The target is a VOC family protein from Actinocrinis sp.

Target sequence: MPTPRPLAADSPSGGAGSTTAAVSVRAVAVGPADSSPADCDAADSDSAGTLRGGQAVPILPSGDLDRALACYRYLGFTVLGRAADYLRLALGPVELHLYLEPALDPLRNGSGCYLRVPDPAALRVAWSDDGVNCLDLPDTAAYGTSLFAVIDSDGNTLRIGPLRETGVHPA

Starting nanobody, numbered sequentially along the chain: QVQLVESGGGLVQAGGSLRLSCAASGSIKSFSLAGWYRQAPGKQRELVAAILLGNTINYADSVKGRFTLSRDNAKNTVYLQMNSLKPEDTAVYYCNVRTLDGYWGQGTQVTVSS

This is the structural model for those sequences.
Amino acid sequence: MPTPRPLAADSPSGGAGSTTAAVSVRAVAVGPADSSPADCDAADSDSAGTLRGGQAVPILPSGDLDRALACYRYLGFTVLGRAADYLRLALGPVELHLYLEPALDPLRNGSGCYLRVPDPAALRVAWSDDGVNCLDLPDTAAYGTSLFAVIDSDGNTLRIGPLRETGVHPA
Amino acid sequence: QVQLVESGGGLVQAGGSLRLSCAASGSIKSFSLAGWYRQAPGKQRELVAAILLGNTINYADSVKGRFTLSRDNAKNTVYLQMNSLKPEDTAVYYCNVRTLDGYWGQGTQVTVSS
């Protein structure tokens, strides 16, 4: 169990409470893993090469960013950055953001994401040993195979599954 | 399938106490989140208290200090201890638990007479 936080409940108000849209472009099939995209000054006509190394980063709602930070640290995430209304987190190569939505009801939140990790089974064991309720998923998952899910303190569903094997689009 | 059995409602005089319980059964072995909502006649259903991941508990401002939410994992049950009840607390109280889906109880009436 996390210990009580020493931080005060009042966060400084961020003047820029700007809507930070997800920077997800189009998720398309990409070739073999290559994190070194070509220089884009020439408007490359090869879409797969243009998106090489690209990622989509989920942006999820949170009713209380201090509470969310404690929750995600409990899950092993580290902080990449924090503003008054925005939180950026990482777990290894996985990046996830949260935006402040004070009226959010965690019990009615339908938001979530699918995190691809190298070893979902090992992660499930680790989180279960820490007391996290890891939920079984139905045999058929909407956009692919998911091994389990956890529900964060804001009611967001984190579905956890394996890395995608090849650059072939969904088989 | 999930079944929620709510109990503990009733009629009580102002200043009195009641303890609501909500037992989950069926395919739920534990809940990820759980809480209580209430709905008074002519009003929208509002969140009263919720247990979140890491056992953090949120309370509505109107009940803070008077109500206590707790859980018994062995019995898969959530309790709402309601003290210092006021006529304004009169409502139907609904349990809600969250796994992948959200589930509602059928509601239990709490009536606080002046």

All structures and outcomes here come from a structure prediction model rather than from measurement, and real binding may differ.

The first trial is G35N, in the binder's CDR1, where Gly35 only grazes the target's Leu107. The variant is predicted to bind far worse than the starting design, which remains the incumbent. The model cannot place it on the target with confidence, so there are no new contacts to read. Glycine has no side chain, and there may simply be no room for one here.

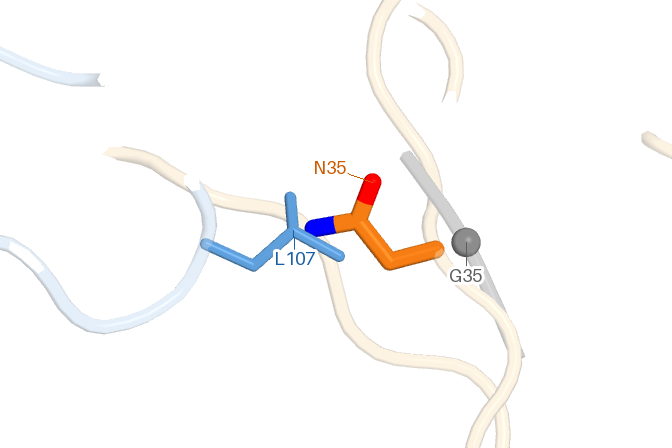
G35N laid onto the earlier design's pose near Leu107, with the old residue in gray, the new side chain in orange and the target in blue. Dashes in these pictures mark polar contacts in a single prediction; only those that persist from model to model count as bonds in the text.

S32L changes a CDR1 serine that hydrogen-bonds to the target's Asn133 and rests against its Ile151. It underperforms in silico by a wide margin and is dropped. No reliable pose emerges. Leucine cannot make the hydroxyl's hydrogen bond and needs considerably more space, and either could account for the loss.

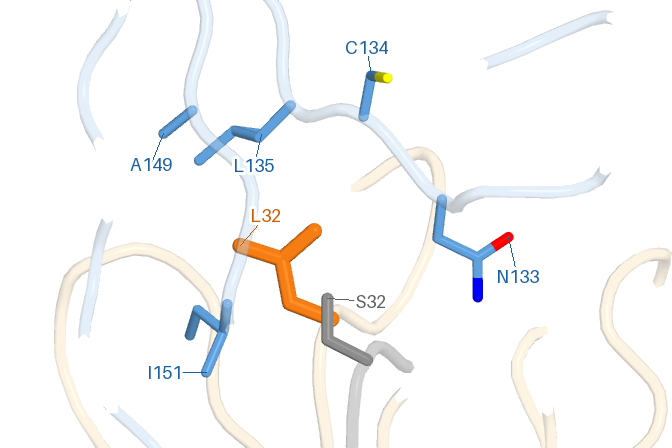
S32L, with target residues Asn133, Cys134, Leu135, Ala149 and Ile151.

In CDR2, G54L replaces a glycine that has no consistent contact with the target. This design outperforms the incumbent in silico and takes its place. Leu54 lies against Tyr74, on a helical part of the target. The likely benefit is that an aliphatic side chain now covers some of an aromatic ring that glycine could not reach.

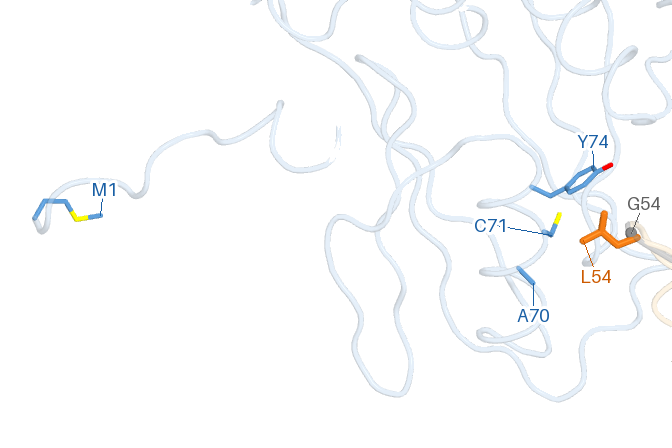
G54L, with target residues Met1, Ala70, Cys71 and Tyr74.

Two positions back, the binder's Leu52 sits against the target's Arg67, Pro106 and Ser153, and the next trial is L52F. By the model, the variant is less likely to bind, so leucine stays. Phe52 keeps the same partners, but the neighboring Leu53 loses the target's Ser153 and picks up its Val132. That suggests the larger ring is accommodated by nudging the loop into a poorer fit.

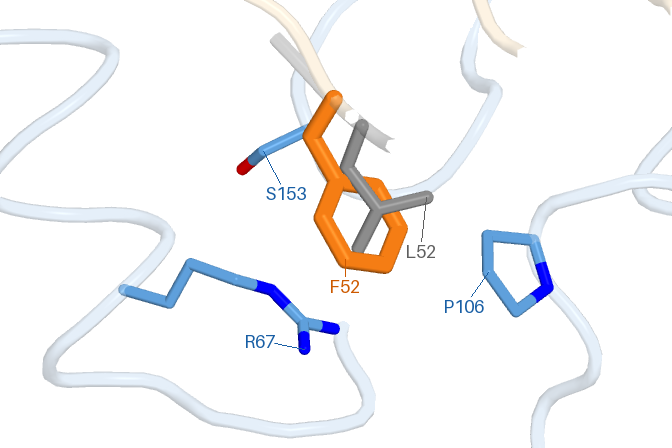
L52F, with target residues Arg67, Pro106 and Ser153.

L52V puts a smaller side chain among those same target residues. Predicted binding is worse than the incumbent's. Val52 retains only Ser153, and the binder's Leu53 comes away from the target's Asp152. Valine is probably too short to reach Arg67 and Pro106. With both the larger and the smaller residue falling behind, this site appears to select for leucine's size and shape, beyond hydrophobicity alone.

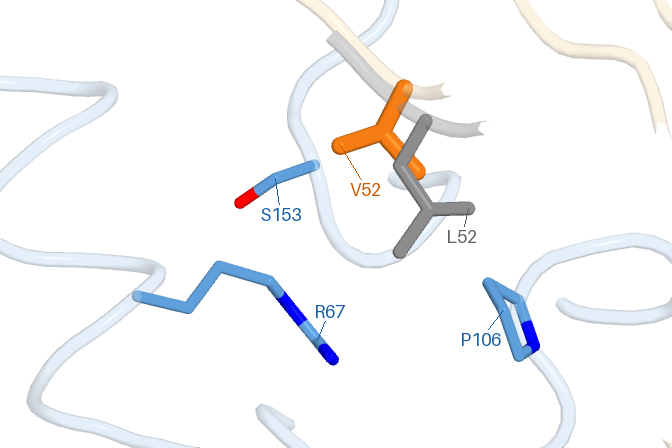
L52V, with target residues Arg67, Pro106 and Ser153.

Still in CDR2, T56P acts on a threonine in marginal contact with the target's Arg67. The substitution underperforms in silico and is not kept. Pro56 makes no lasting contact, although the binder's Ile57 now leans on Arg67 and hydrogen-bonds to it through the backbone. Meanwhile Leu52 loses Arg67, and Leu53 loses the target's Cys71 and Asp152. Proline's constrained backbone presumably reshapes the loop, and the new hydrogen bond does not seem to repay the lost packing.

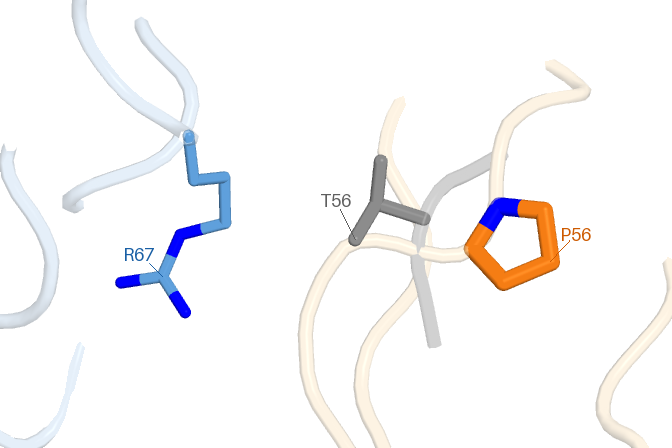
T56P, with the target's Arg67.

The run moves to CDR3 with L100F, where Leu100 nestles against the target's Leu135 and Leu137. The model makes this variant a less likely binder, and the incumbent stands. Phe100 holds on to Leu137 but gives up Leu135, touching the target's Thr157 and Arg159 instead. Trading a leucine-to-leucine contact for more polar neighbors is plausibly a poor exchange for a hydrophobic side chain.

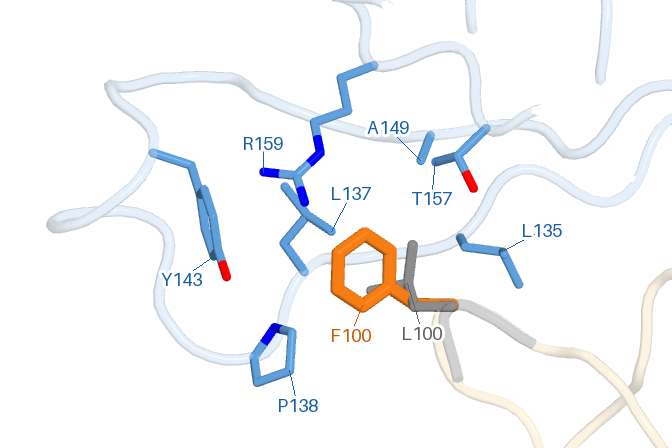
L100F, with target residues including Leu135, Leu137, Thr157 and Arg159.

L54M revisits the binder leucine that lies against the target's Tyr74. It is predicted to bind worse, and Leu54 is retained. Met54 also touches Tyr74, so the contacts do not explain the difference. One possibility is that the more flexible, unbranched methionine fits the ring less snugly.

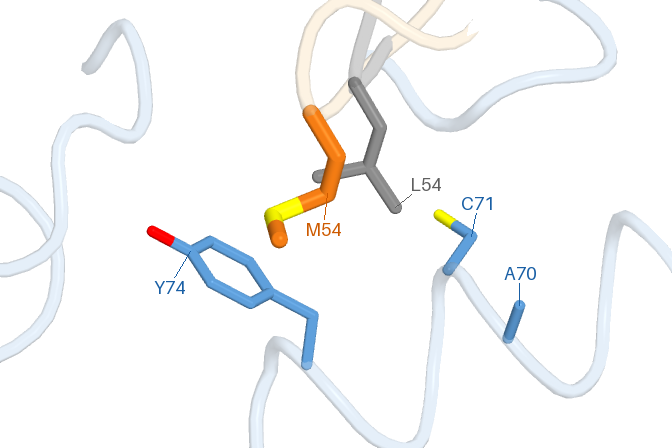
L54M, with target residues Ala70, Cys71 and Tyr74.

Back in CDR1, A34P changes an alanine that just brushes the target's Leu107. The design is far less likely to bind, by the model, and is set aside. It has no dependable pose. Since alanine offers so little direct contact, I suspect the backbone: proline removes an amide hydrogen and restricts the chain's geometry right beside the binder's Leu33, which is part of the interface.

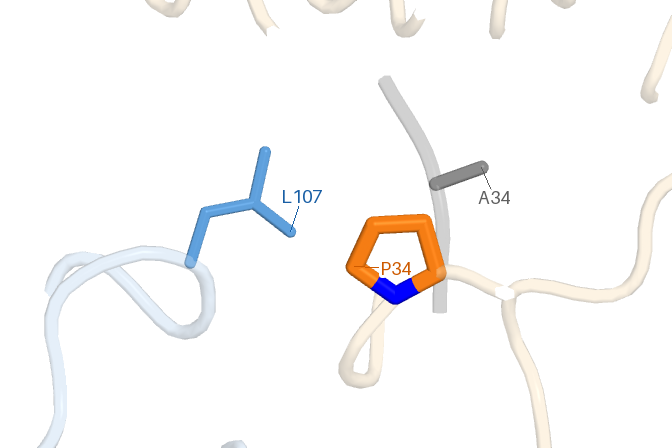
A34P, with the target's Leu107.

Next comes N58I in CDR2. Asn58 hydrogen-bonds to the target's Arg67 in the starting design but has only a slight contact with it in the incumbent. The variant is predicted to bind better and becomes the incumbent, carrying G54L+N58I. Ile58 settles against the target's Pro106. An underused polar group has apparently given way to a useful hydrophobic contact with the proline ring, which the binder's Leu52 also touches.

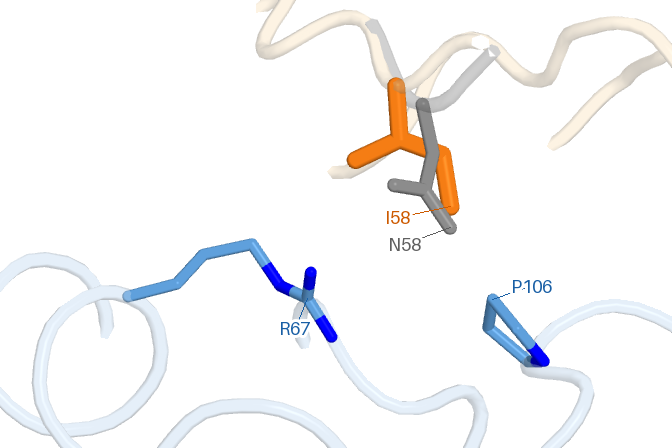
N58I, with target residues Arg67 and Pro106.

S30T adds a methyl group to a CDR1 serine that hydrogen-bonds to the target's Asn133. In silico it performs about the same as the incumbent, so serine stays. Thr30 loses the hydrogen bond and only skims Asn133. As this costs nothing evident, the serine's bond is probably a modest contributor.

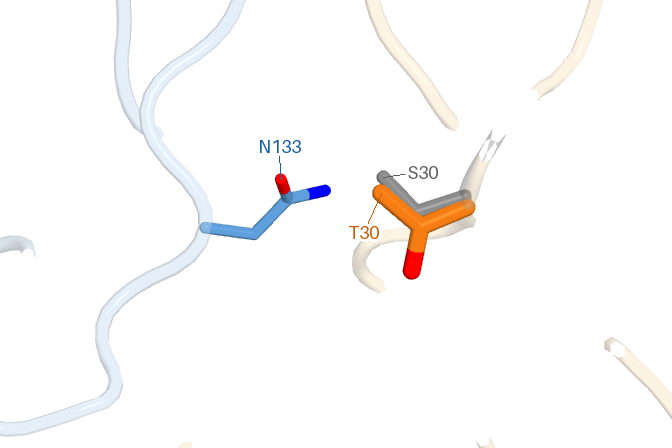
S30T, with the target's Asn133.

In CDR3, N96Y replaces an asparagine that makes a glancing contact with the target's Leu107. Predicted binding is essentially unchanged, and the substitution is not adopted. Tyr96 hydrogen-bonds to the backbone of Leu107 and lies against both that residue and the target's Arg108, while the binder's Arg98 loses contact with the target's Ile151. Gains and losses may cancel here; either way, a residue with more contacts does not automatically make a better design.

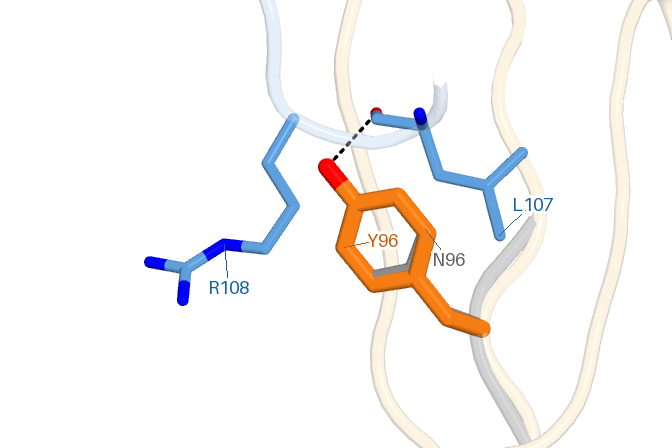
N96Y, with target residues Leu107 and Arg108.

L54F tries an aromatic ring in place of the binder leucine facing the target's Tyr74. It underperforms the incumbent in silico, and leucine is kept. Phe54 touches Tyr74 and also reaches the target's Cys71, so lost contact is no explanation. Leucine has now done better than glycine, methionine and phenylalanine, which suggests that this helical surface favors a compact, branched hydrophobe.

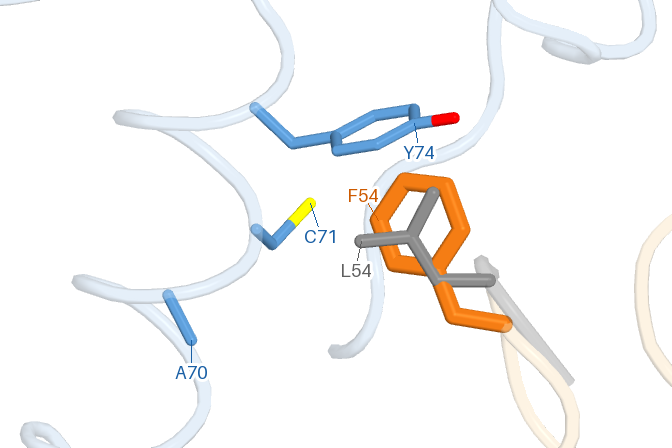
L54F, with target residues Ala70, Cys71 and Tyr74.

S30N returns to the CDR1 serine and its hydrogen bond to the target's Asn133. This variant is more likely to bind, by the model, and takes over as the incumbent with G54L+N58I+S30N. Asn30 hydrogen-bonds to Asn133 through both its side chain and its backbone, although Arg98 again lets go of the target's Ile151. An amide reaches farther than the hydroxyl of serine or threonine and has separate donor and acceptor groups, which probably makes it a better partner for another asparagine.

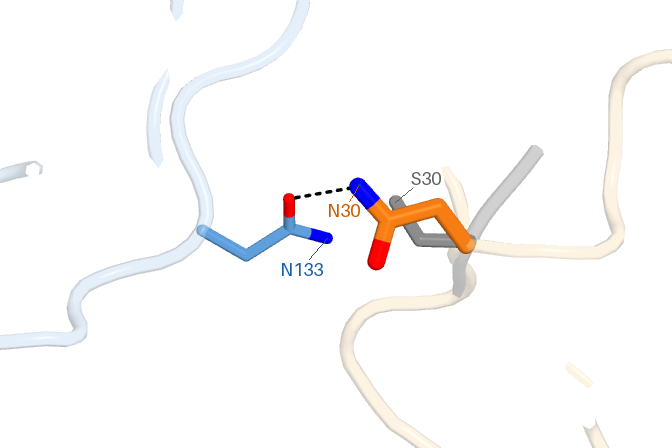
S30N, with the target's Asn133.

G35N is then tried on this incumbent, in which Gly35 still only grazes the target's Leu107. It is predicted to bind far worse and is discarded. As before, the model finds no convincing pose. The same result on two backgrounds supports the idea of a local problem, perhaps crowding or a backbone geometry that needs glycine.

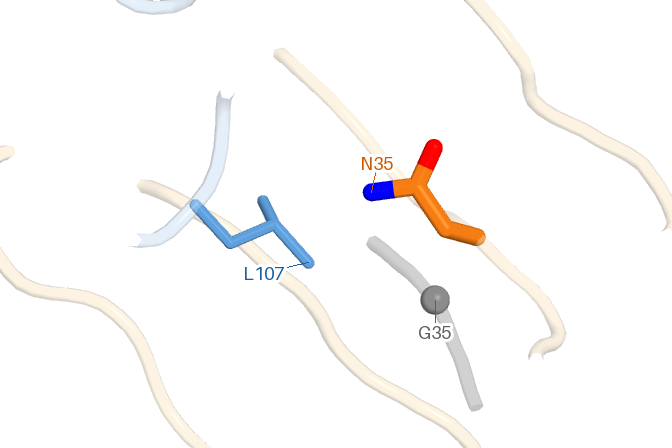
G35N, with the target's Leu107.

The best design of the run is therefore S30N+G54L+N58I. It is predicted to bind far better than the starting nanobody, and its interface is modelled with confidence.

Final sequence: QVQLVESGGGLVQAGGSLRLSCAASGSIKNFSLAGWYRQAPGKQRELVAAILLLNTIIYADSVKGRFTLSRDNAKNTVYLQMNSLKPEDTAVYYCNVRTLDGYWGQGTQVTVSS

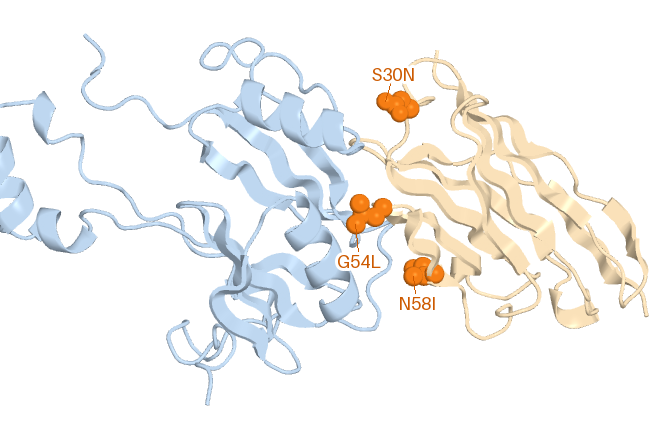
The final complex, with the target in pale blue, the binder in pale orange and the side chains that differ from the start as orange spheres.

For this target, the predictions favor well-fitted aliphatic side chains in CDR2: Leu52 among the target's Arg67, Pro106 and Ser153, Leu54 on its Tyr74, and Ile58 on its Pro106. In CDR3 they likewise favor Leu100 against the target's Leu135 and Leu137. The target's Asn133 calls for polar partners, with an amide at binder position 30 and a small hydroxyl at 32.

Other parts of the modelled interface are never varied, so their preferences remain untested. The binder's Leu33, Tyr37 and Ala50 surround the target's Leu107, and Tyr37 also hydrogen-bonds to its Asp105. Leu53 rests on the target's Asp152 and Ser153, Trp104 meets its Arg108, and Arg98 hydrogen-bonds to its Thr157 and to the backbone of its Asn109 and Gly155.

The predictions argue against phenylalanine at binder positions 52, 54 and 100, valine at 52, methionine at 54 and proline at 56. They argue most strongly against leucine at 32, proline at 34 and asparagine at 35, where the small native CDR1 residues are best left in place, even those that hardly touch the target.